# Substitutions in a nanobody designed against a Streptomyces DUF5666 protein

The target was the DUF5666 domain-containing protein from Streptomyces sp. t39.

Target sequence: MAVVHLGHHQAPAVGTTIDRVHAGATVSATVTLRSIRPTHSGRAAGVVTALAGGKSTIVTFSADAYRRHARILTPGTRLIVRGQVTDIDRQRVLDVRAAVEVTV

Starting nanobody (VHH), numbered sequentially rather than by an antibody scheme: EVQLQESGGGLVQAGGSLRLSCAASGSISSAYAMGWYRQAPGKQREVVAVILSDGEILYVDSVKGRFTISRDNAKNTVYLQMNSLKPEDTAVYYCNVLFDVITGYQEWGKGTLVTVSS

Folding the sequences together gives this model.
């Protein structure tokens, strides 16, 4: 499960599922990318897991966000991601706006 | 091209503070990201803190609440204020600027050593 960061500054030190974070919140988390695939209109969707807990979280990328980060979006990569928690078809997802590799 | 020069490293006791600076020889205002990475002996170089082009800031969990990244636009300089230092923070600290996220074009500083003694 991803580590959740609420609002303007502090992220929890321990991972919290995005199910416990209200829709609209902006969060950061350290995750491992498990899968990624292109969807319609240049967008993409994938699955991440936090190191602790192992729970999977669905991530989405706008076309611009996917294009910007495609170089580092390889399954197995550890990332710090930042994005907005949203609901799509009654499923809580993380819409990723920024990502960086943990190791380089 | 743009060159990055770190300063501010040194030896400090646990609980102490240091401020690292990274001066760029040219403009970094349009870079996708800039920040600090560190490499401890025998480990991979890992992210510490990053400022993204939209002003969003990311920290690795182990430094949250203790380290603060900032920038001075007028000076093309990025800072890392490191408070409440621990021996596990001992590493060579590198400045990085990612100019073009699509191609991966980026520049690295040469590093500055931070040693935190017990």
């Amino acid at each position: 499960m991803a580590v959740v960061h609420l609002g303007h500054h502090q992220a929890p030190a321990v991972g919290t599922t995005i199910d416990r974070v209200h829709a609209g919140a902006t969060v950061s988390a350290t995750v491992t990318l498990r899968s990624i695939r292109p969807t319609h209109s240049g967008r993409a969707a994938g699955v991440v897991t936090a190191l602790a807990g192992g729970k999977s979280t669905i991530v989405t990328f706008s076309a611009d966000a996917y294009r910007r980060h495609a170089r580092i979006l390889t399954p197995g990569t550890r990332l710090i991601v930042r994005g907005q928690v949203t609901d799509i078809d009654r499923q809580r997802v993380l819409d990723v706006r920024a990502a960086v590799e943990v190791t380089v | 091209e743009v060159q990055l020069q770190e300063s501010g490293g040194g030896l400090v006791q646990a609980g102490g503070s240091l401020r690292l600076s990274c001066a760029a020889s040219g403009s970094i205002s349009s870079a996708y990201a800039m920040g600090w990475y560190r490499q401890a002996p025998g480990k991979q170089r890992e992210v510490v803190a990053v400022i993204l082009s939209d002003g969003e800031i990311l920290y690795v969990d182990s430094v949250k609440g203790r380290f603060t990244i900032s920038r001075d636009n007028a000076k093309n300089t990025v800072y890392l204020q490191m408070n409440s230092l621990k021996p596990e923070d001992t590493a060579v600290y590198y400045c990085n600027v990612l100019f073009d996220v699509i191609t991966g074009y980026q520049e690295w500083g040469k590093g500055t050593l931070v040693t935190v003694s017990s």

All structures and binding changes reported here are computational predictions, not experimental observations.

## 1. Y32W

Y32W, in CDR1 of the binder, was predicted to strongly disfavor binding relative to the starting design, the first incumbent. Y32 had formed a hydrogen bond with H69 in a target helix, whereas the mutant could not be placed reliably on the target. Tryptophan is bulkier and lacks the hydroxyl, so it probably could not reproduce that bond.

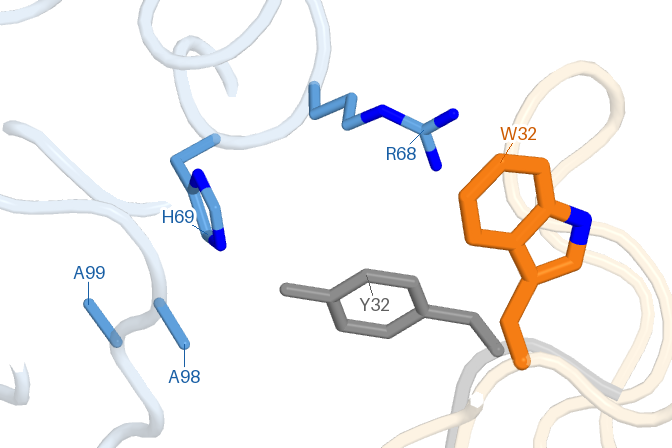
Y32W overlaid on the earlier pose near target R68, H69, A98 and A99, with the old side chain gray, the new one orange and target residues blue. Dashes in these pictures mark polar contacts in a single prediction; the text counts only contacts that most of the models share.

## 2. Y32Q/I102D

Given Y32Q/I102D, the binder was expected to bind much worse. Y32 had bonded to target H69, and I102 in CDR3 had grazed target R67, R68 and R71. Although glutamine can form hydrogen bonds and aspartate can pair with arginine, no dependable binding arrangement emerged. The two effects could not be separated.

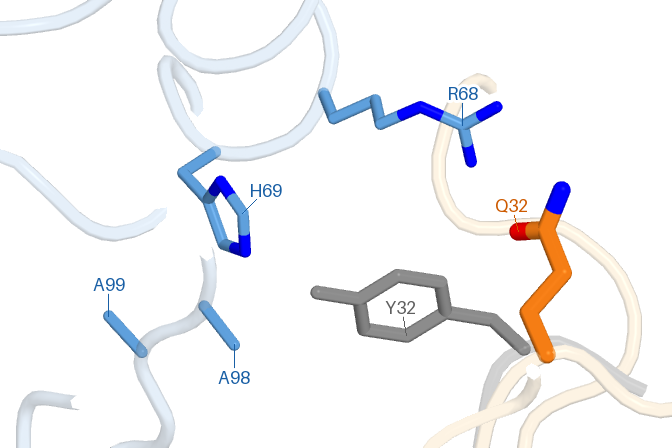
Y32Q overlaid on the earlier pose near target R68, H69, A98 and A99.

## 3. Y59R/T103S

Adding Y59R/T103S made little difference to predicted binding, and the pair was not retained. Binder position 59 in CDR2 kept its faint contact with target I80, as did position 103 in CDR3 with target R71. Both appeared peripheral. A new salt bridge between binder E46 and target R78 brought no net benefit.

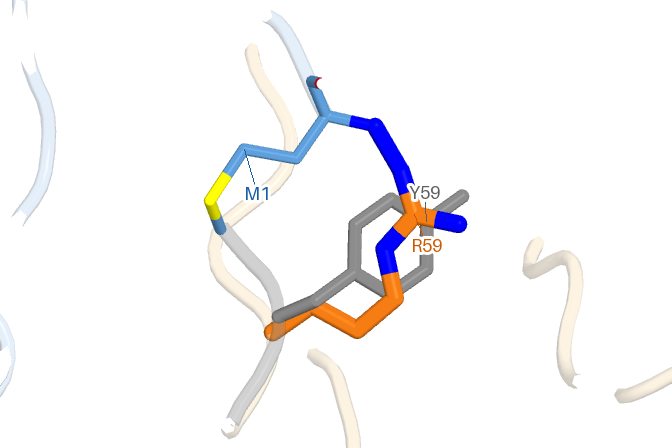
Y59R shown with target M1.

## 4. T103V

Here T103V lowered predicted binding. Like threonine, valine only brushed target R71, and binder D61 gained packing against target V14, so the contacts did not explain the decline. Valine has nearly the shape of threonine but no hydroxyl, which suggested that this CDR3 position benefited from a small polar group.

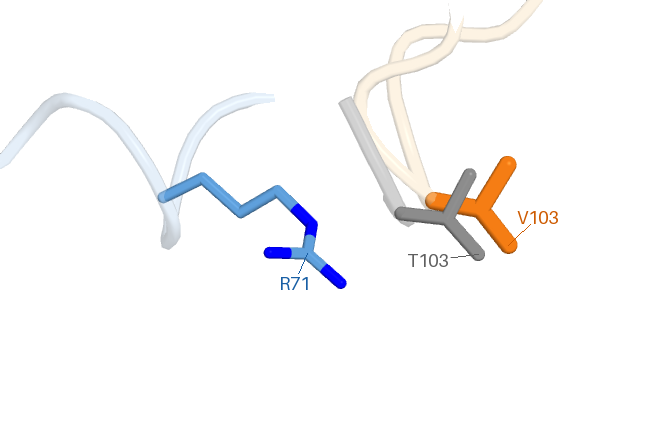
T103V shown with target R71.

## 5. V101I/I102F

Modelled binding after V101I/I102F was far worse than that of the incumbent. In CDR3, V101 had rested against target R68, with I102 at the edge of R67, R68 and R71. The mutant had no trustworthy placement. Added hydrophobic bulk may have fitted poorly against this charged helix, though neither substitution was tested alone.

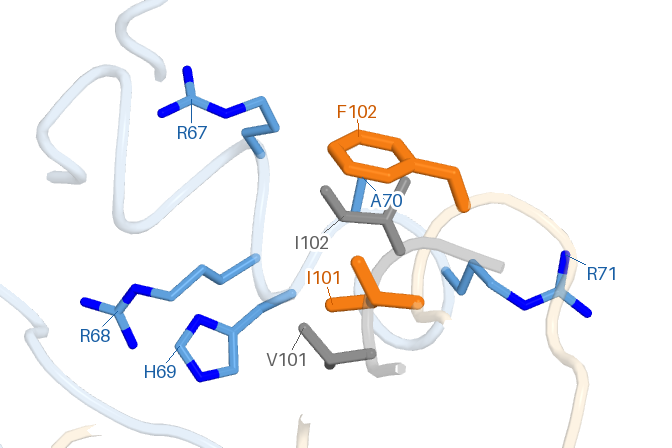
V101I/I102F shown with target R67, R68, H69, A70 and R71.

## 6. T103H

Under T103H, predicted affinity fell sharply. Binder T103 had made only marginal contact with target R71, yet histidine left the complex without a reliable model. Taken with the serine and valine mutants, this suggested that polarity alone was insufficient and that the side chain also had to be small, perhaps to preserve the shape of CDR3.

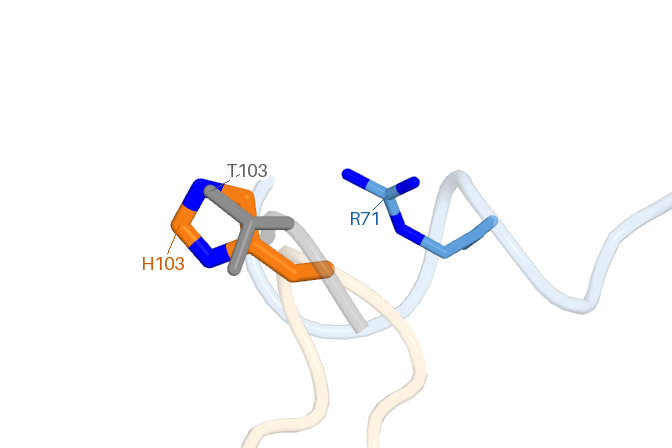
T103H shown with target R71.

## 7. L98W

L98W, in CDR3, had a neutral influence on predicted binding. Leucine had scarcely reached target R71, whereas tryptophan packed against it, as aromatic rings often do with arginine. Binder Y32 also gained packing on target R68. The added contact yielded no clear advantage, and the starting design remained the incumbent.

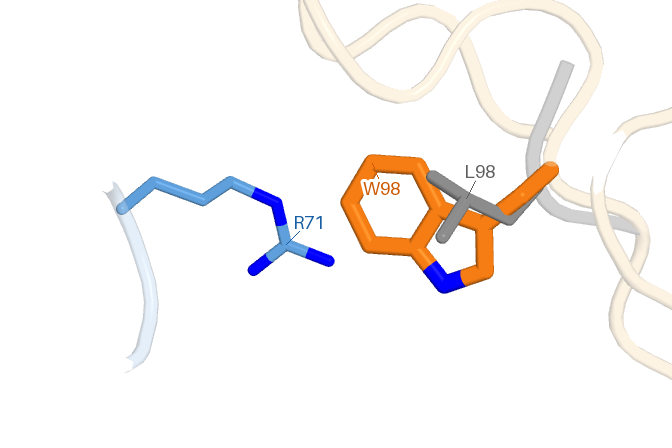
L98W shown with target R71.

## 8. L52K/T103G

With L52K/T103G, the binder was expected to bind far more weakly. L52 in CDR2 had lightly touched target A98 and V100, and binder T103 had skimmed target R71. No convincing complex was obtained. Lysine put a charge beside a nonpolar patch, while glycine removed a hydroxyl and may have loosened CDR3; either could have been responsible.

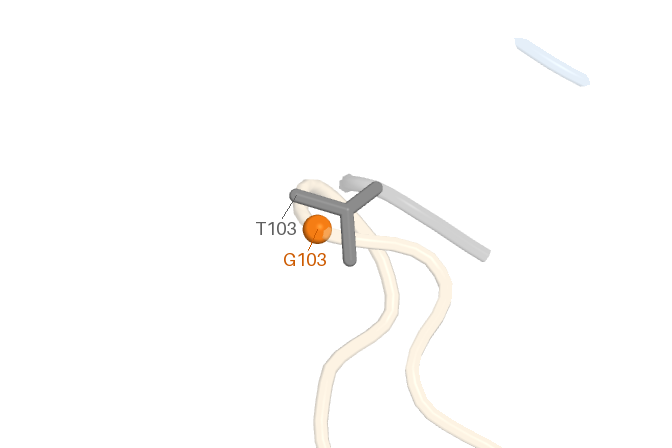
T103G overlaid on the earlier pose, with no target residue close enough to be drawn.

## 9. V101P/I102T

Adding V101P/I102T made predicted binding tighter, and this mutant became the incumbent. P101 packed on target R68 as valine had, and T102 remained on the fringe of target R67, R68 and R71, so the contacts did not account for the gain. Proline may have stiffened CDR3, and threonine may have suited the charged surroundings better than isoleucine. Their contributions were not resolved.

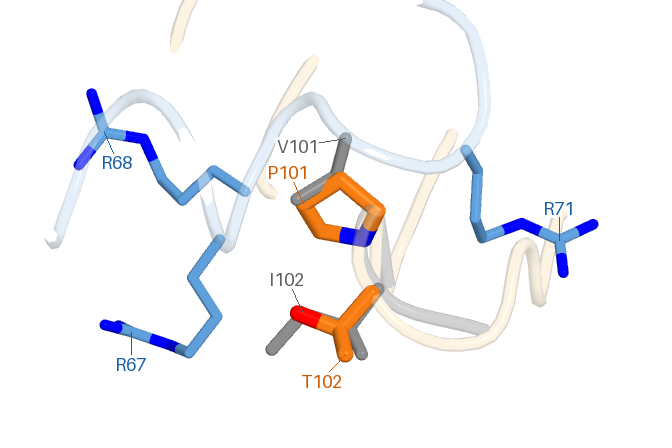
V101P/I102T shown with target R67, R68 and R71.

## 10. L52I

Here L52I raised computed binding and was carried forward with V101P/I102T. In the incumbent, leucine had just reached target A98; isoleucine lightly touched both A98 and V100, while binder L58 lost its packing on V100. Branching closer to the backbone may have fitted this nonpolar strand surface better, although such small contact changes offered only a partial explanation.

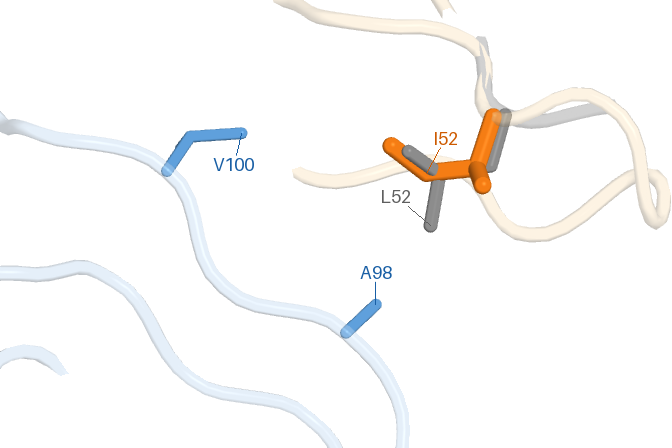
L52I shown with target A98 and V100.

## 11. Y32W

Predicted binding after Y32W, now made in the V101P/I102T/L52I background, was far below that of the incumbent. Y32 had both packed on target R68 and hydrogen-bonded to H69, and tryptophan again gave no reliable complex. The repeated result suggested a need for the particular size and hydroxyl of tyrosine, beyond aromatic character alone.

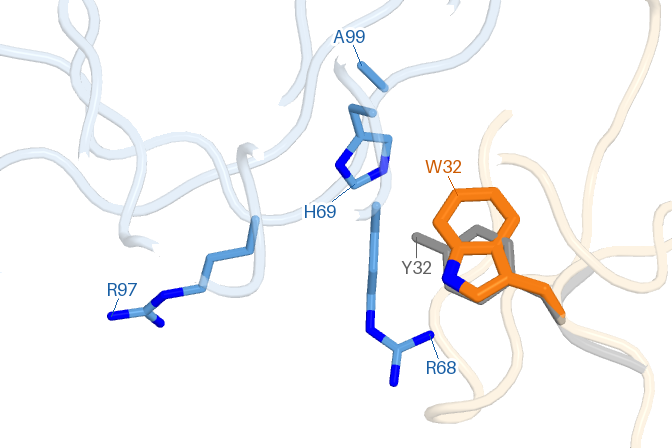
Y32W overlaid on the earlier pose near target R68, H69, R97 and A99.

## 12. L58M/G104R

Under L58M/G104R, predicted affinity held steady, and the incumbent was kept. In CDR2, M58 preserved the packing of leucine on target I80 and R82 and extended it to A98, consistent with a flexible nonpolar chain fitting this site. In CDR3, R104 packed on target R71, which glycine had hardly contacted, and binder T102 gained a backbone hydrogen bond to R71. Repulsion between the arginines may have offset these additions.

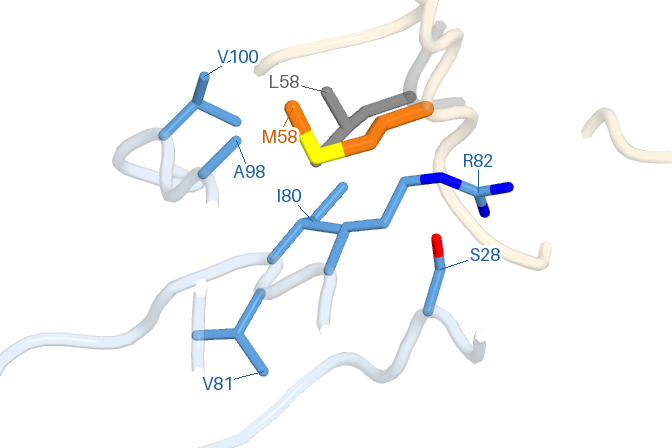
L58M shown with target S28, I80, V81, R82, A98 and V100.

## 13. T102E

T102E, in CDR3, was essentially neutral for predicted binding and was not adopted. Threonine had only skirted target R67, R68 and R71, whereas glutamate packed on R67 and formed a salt bridge with it. At the interface edge, the attraction may have been cancelled by the cost of immobilizing and partly desolvating two long charged side chains.

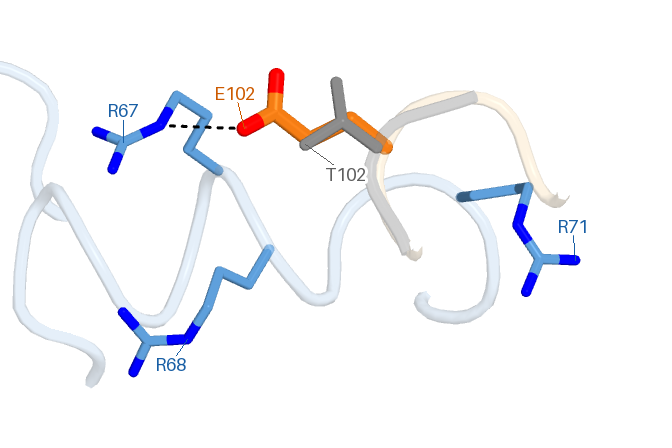
T102E shown with target R67, R68 and R71.

## 14. L58K

Given L58K, the binder was expected to bind much worse. L58 had lain against target I80 and R82, and the lysine mutant could not be positioned with confidence. A positive charge next to both a hydrophobic residue and an arginine was a plausible cause, since the similarly flexible but uncharged methionine had been tolerated in a double mutant.

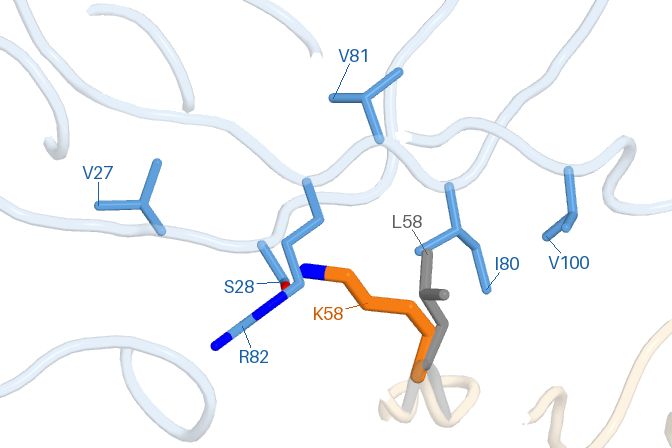
L58K overlaid on the earlier pose near target V27, S28, I80, V81, R82 and V100.

## 15. L58Y

Adding L58Y made predicted binding much weaker. Tyrosine kept the packing on target I80 and hydrogen-bonded to target T30, but no longer packed on R82, and the binder shifted. Binder D54 gained a salt bridge with R82, while binder V50 lost its packing on target V100. The rigid ring was probably too large for the original fit, and the new polar contacts did not compensate.

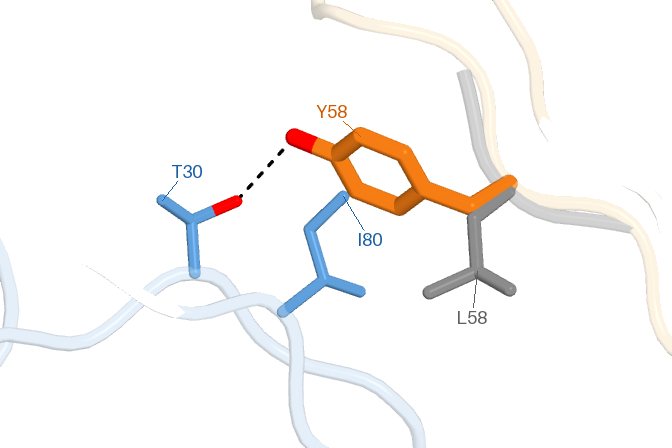
L58Y shown with target T30 and I80, with the old binder overlaid on the new pose.

## 16. L58I/P101G

Here L58I/P101G greatly reduced modelled binding. L58 had packed on target I80 and R82, and P101 on target R68, but the mutant yielded no credible arrangement. Isoleucine changed the branching at a shape-sensitive site, while glycine removed both the side chain facing R68 and the backbone restraint of proline. The loss could not be assigned to either alone.

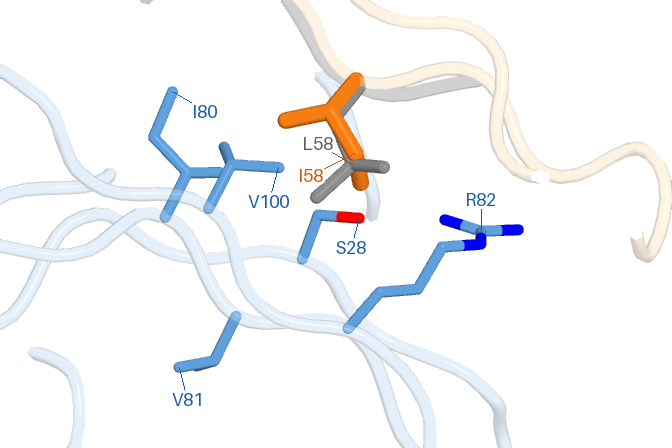
L58I overlaid on the earlier pose near target S28, I80, V81, R82 and V100.

## 17. E56D

Predicted binding after E56D was better than that of the incumbent, and the substitution was retained. E56 in CDR2 had packed against target R82 and formed a salt bridge with it. D56 made both kinds of contact with R82 and also with R97. The shorter side chain apparently held the same negative charge where two strand arginines could share it.

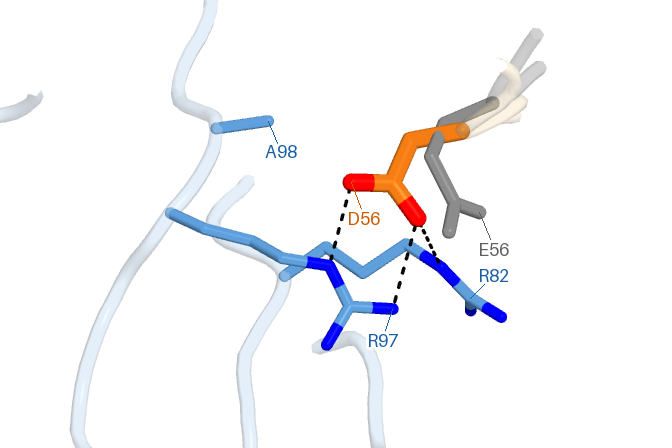
E56D shown with target R82, R97 and A98.

## Final design and preferences of the target

The best design carried L52I/E56D/V101P/I102T. It was predicted to bind far better than the starting nanobody, with a confidently modelled interface.

Final sequence: EVQLQESGGGLVQAGGSLRLSCAASGSISSAYAMGWYRQAPGKQREVVAVIISDGDILYVDSVKGRFTISRDNAKNTVYLQMNSLKPEDTAVYYCNVLFDPTTGYQEWGKGTLVTVSS

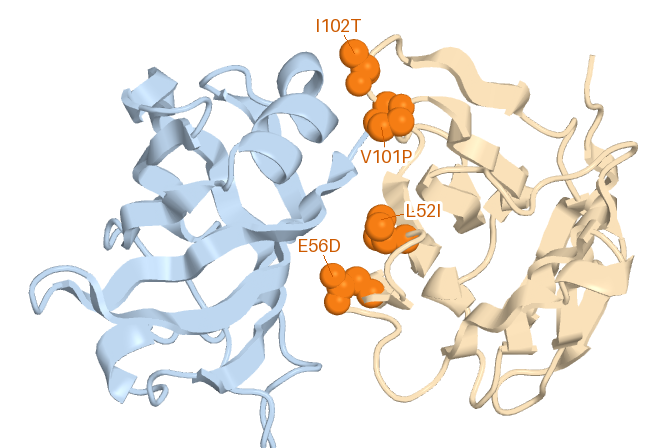
The final complex, with the target pale blue, the binder pale orange and side chains that differ from the start as orange spheres.

The binder framework held the C-terminal loop of the target. Binder R45 and V47 formed backbone hydrogen bonds with target V104 and V102, respectively. Binder Y37 and W108 packed on target V104, Q44 on target T103, and V47 on target I80 and V102. These positions were never varied, so their preferences remained untested.

On the target strands, the predictions favored aliphatic CDR2 side chains next to a short acidic one: V50 against target V100, I52 against A98, L58 against I80 and R82, and D56 pairing with R82 and R97. Position 58 appeared to accept methionine, but lysine and tyrosine should be avoided there.

On the helical part of the target, the predictions favored tyrosine at binder position 32, against R68 and H69, and disfavored tryptophan. In CDR3 they favored P101 on target R68 together with T102, and a small hydroxyl-bearing residue at position 103 rather than valine or histidine. Double mutants that added hydrophobic bulk at 101 and 102, or placed glycine at 101 or 103, fared poorly. Extra contacts with target R67 or R71 gave no predicted advantage, so the models favored a close fit on the strands and a charge shared between R82 and R97 over more contact at the edge.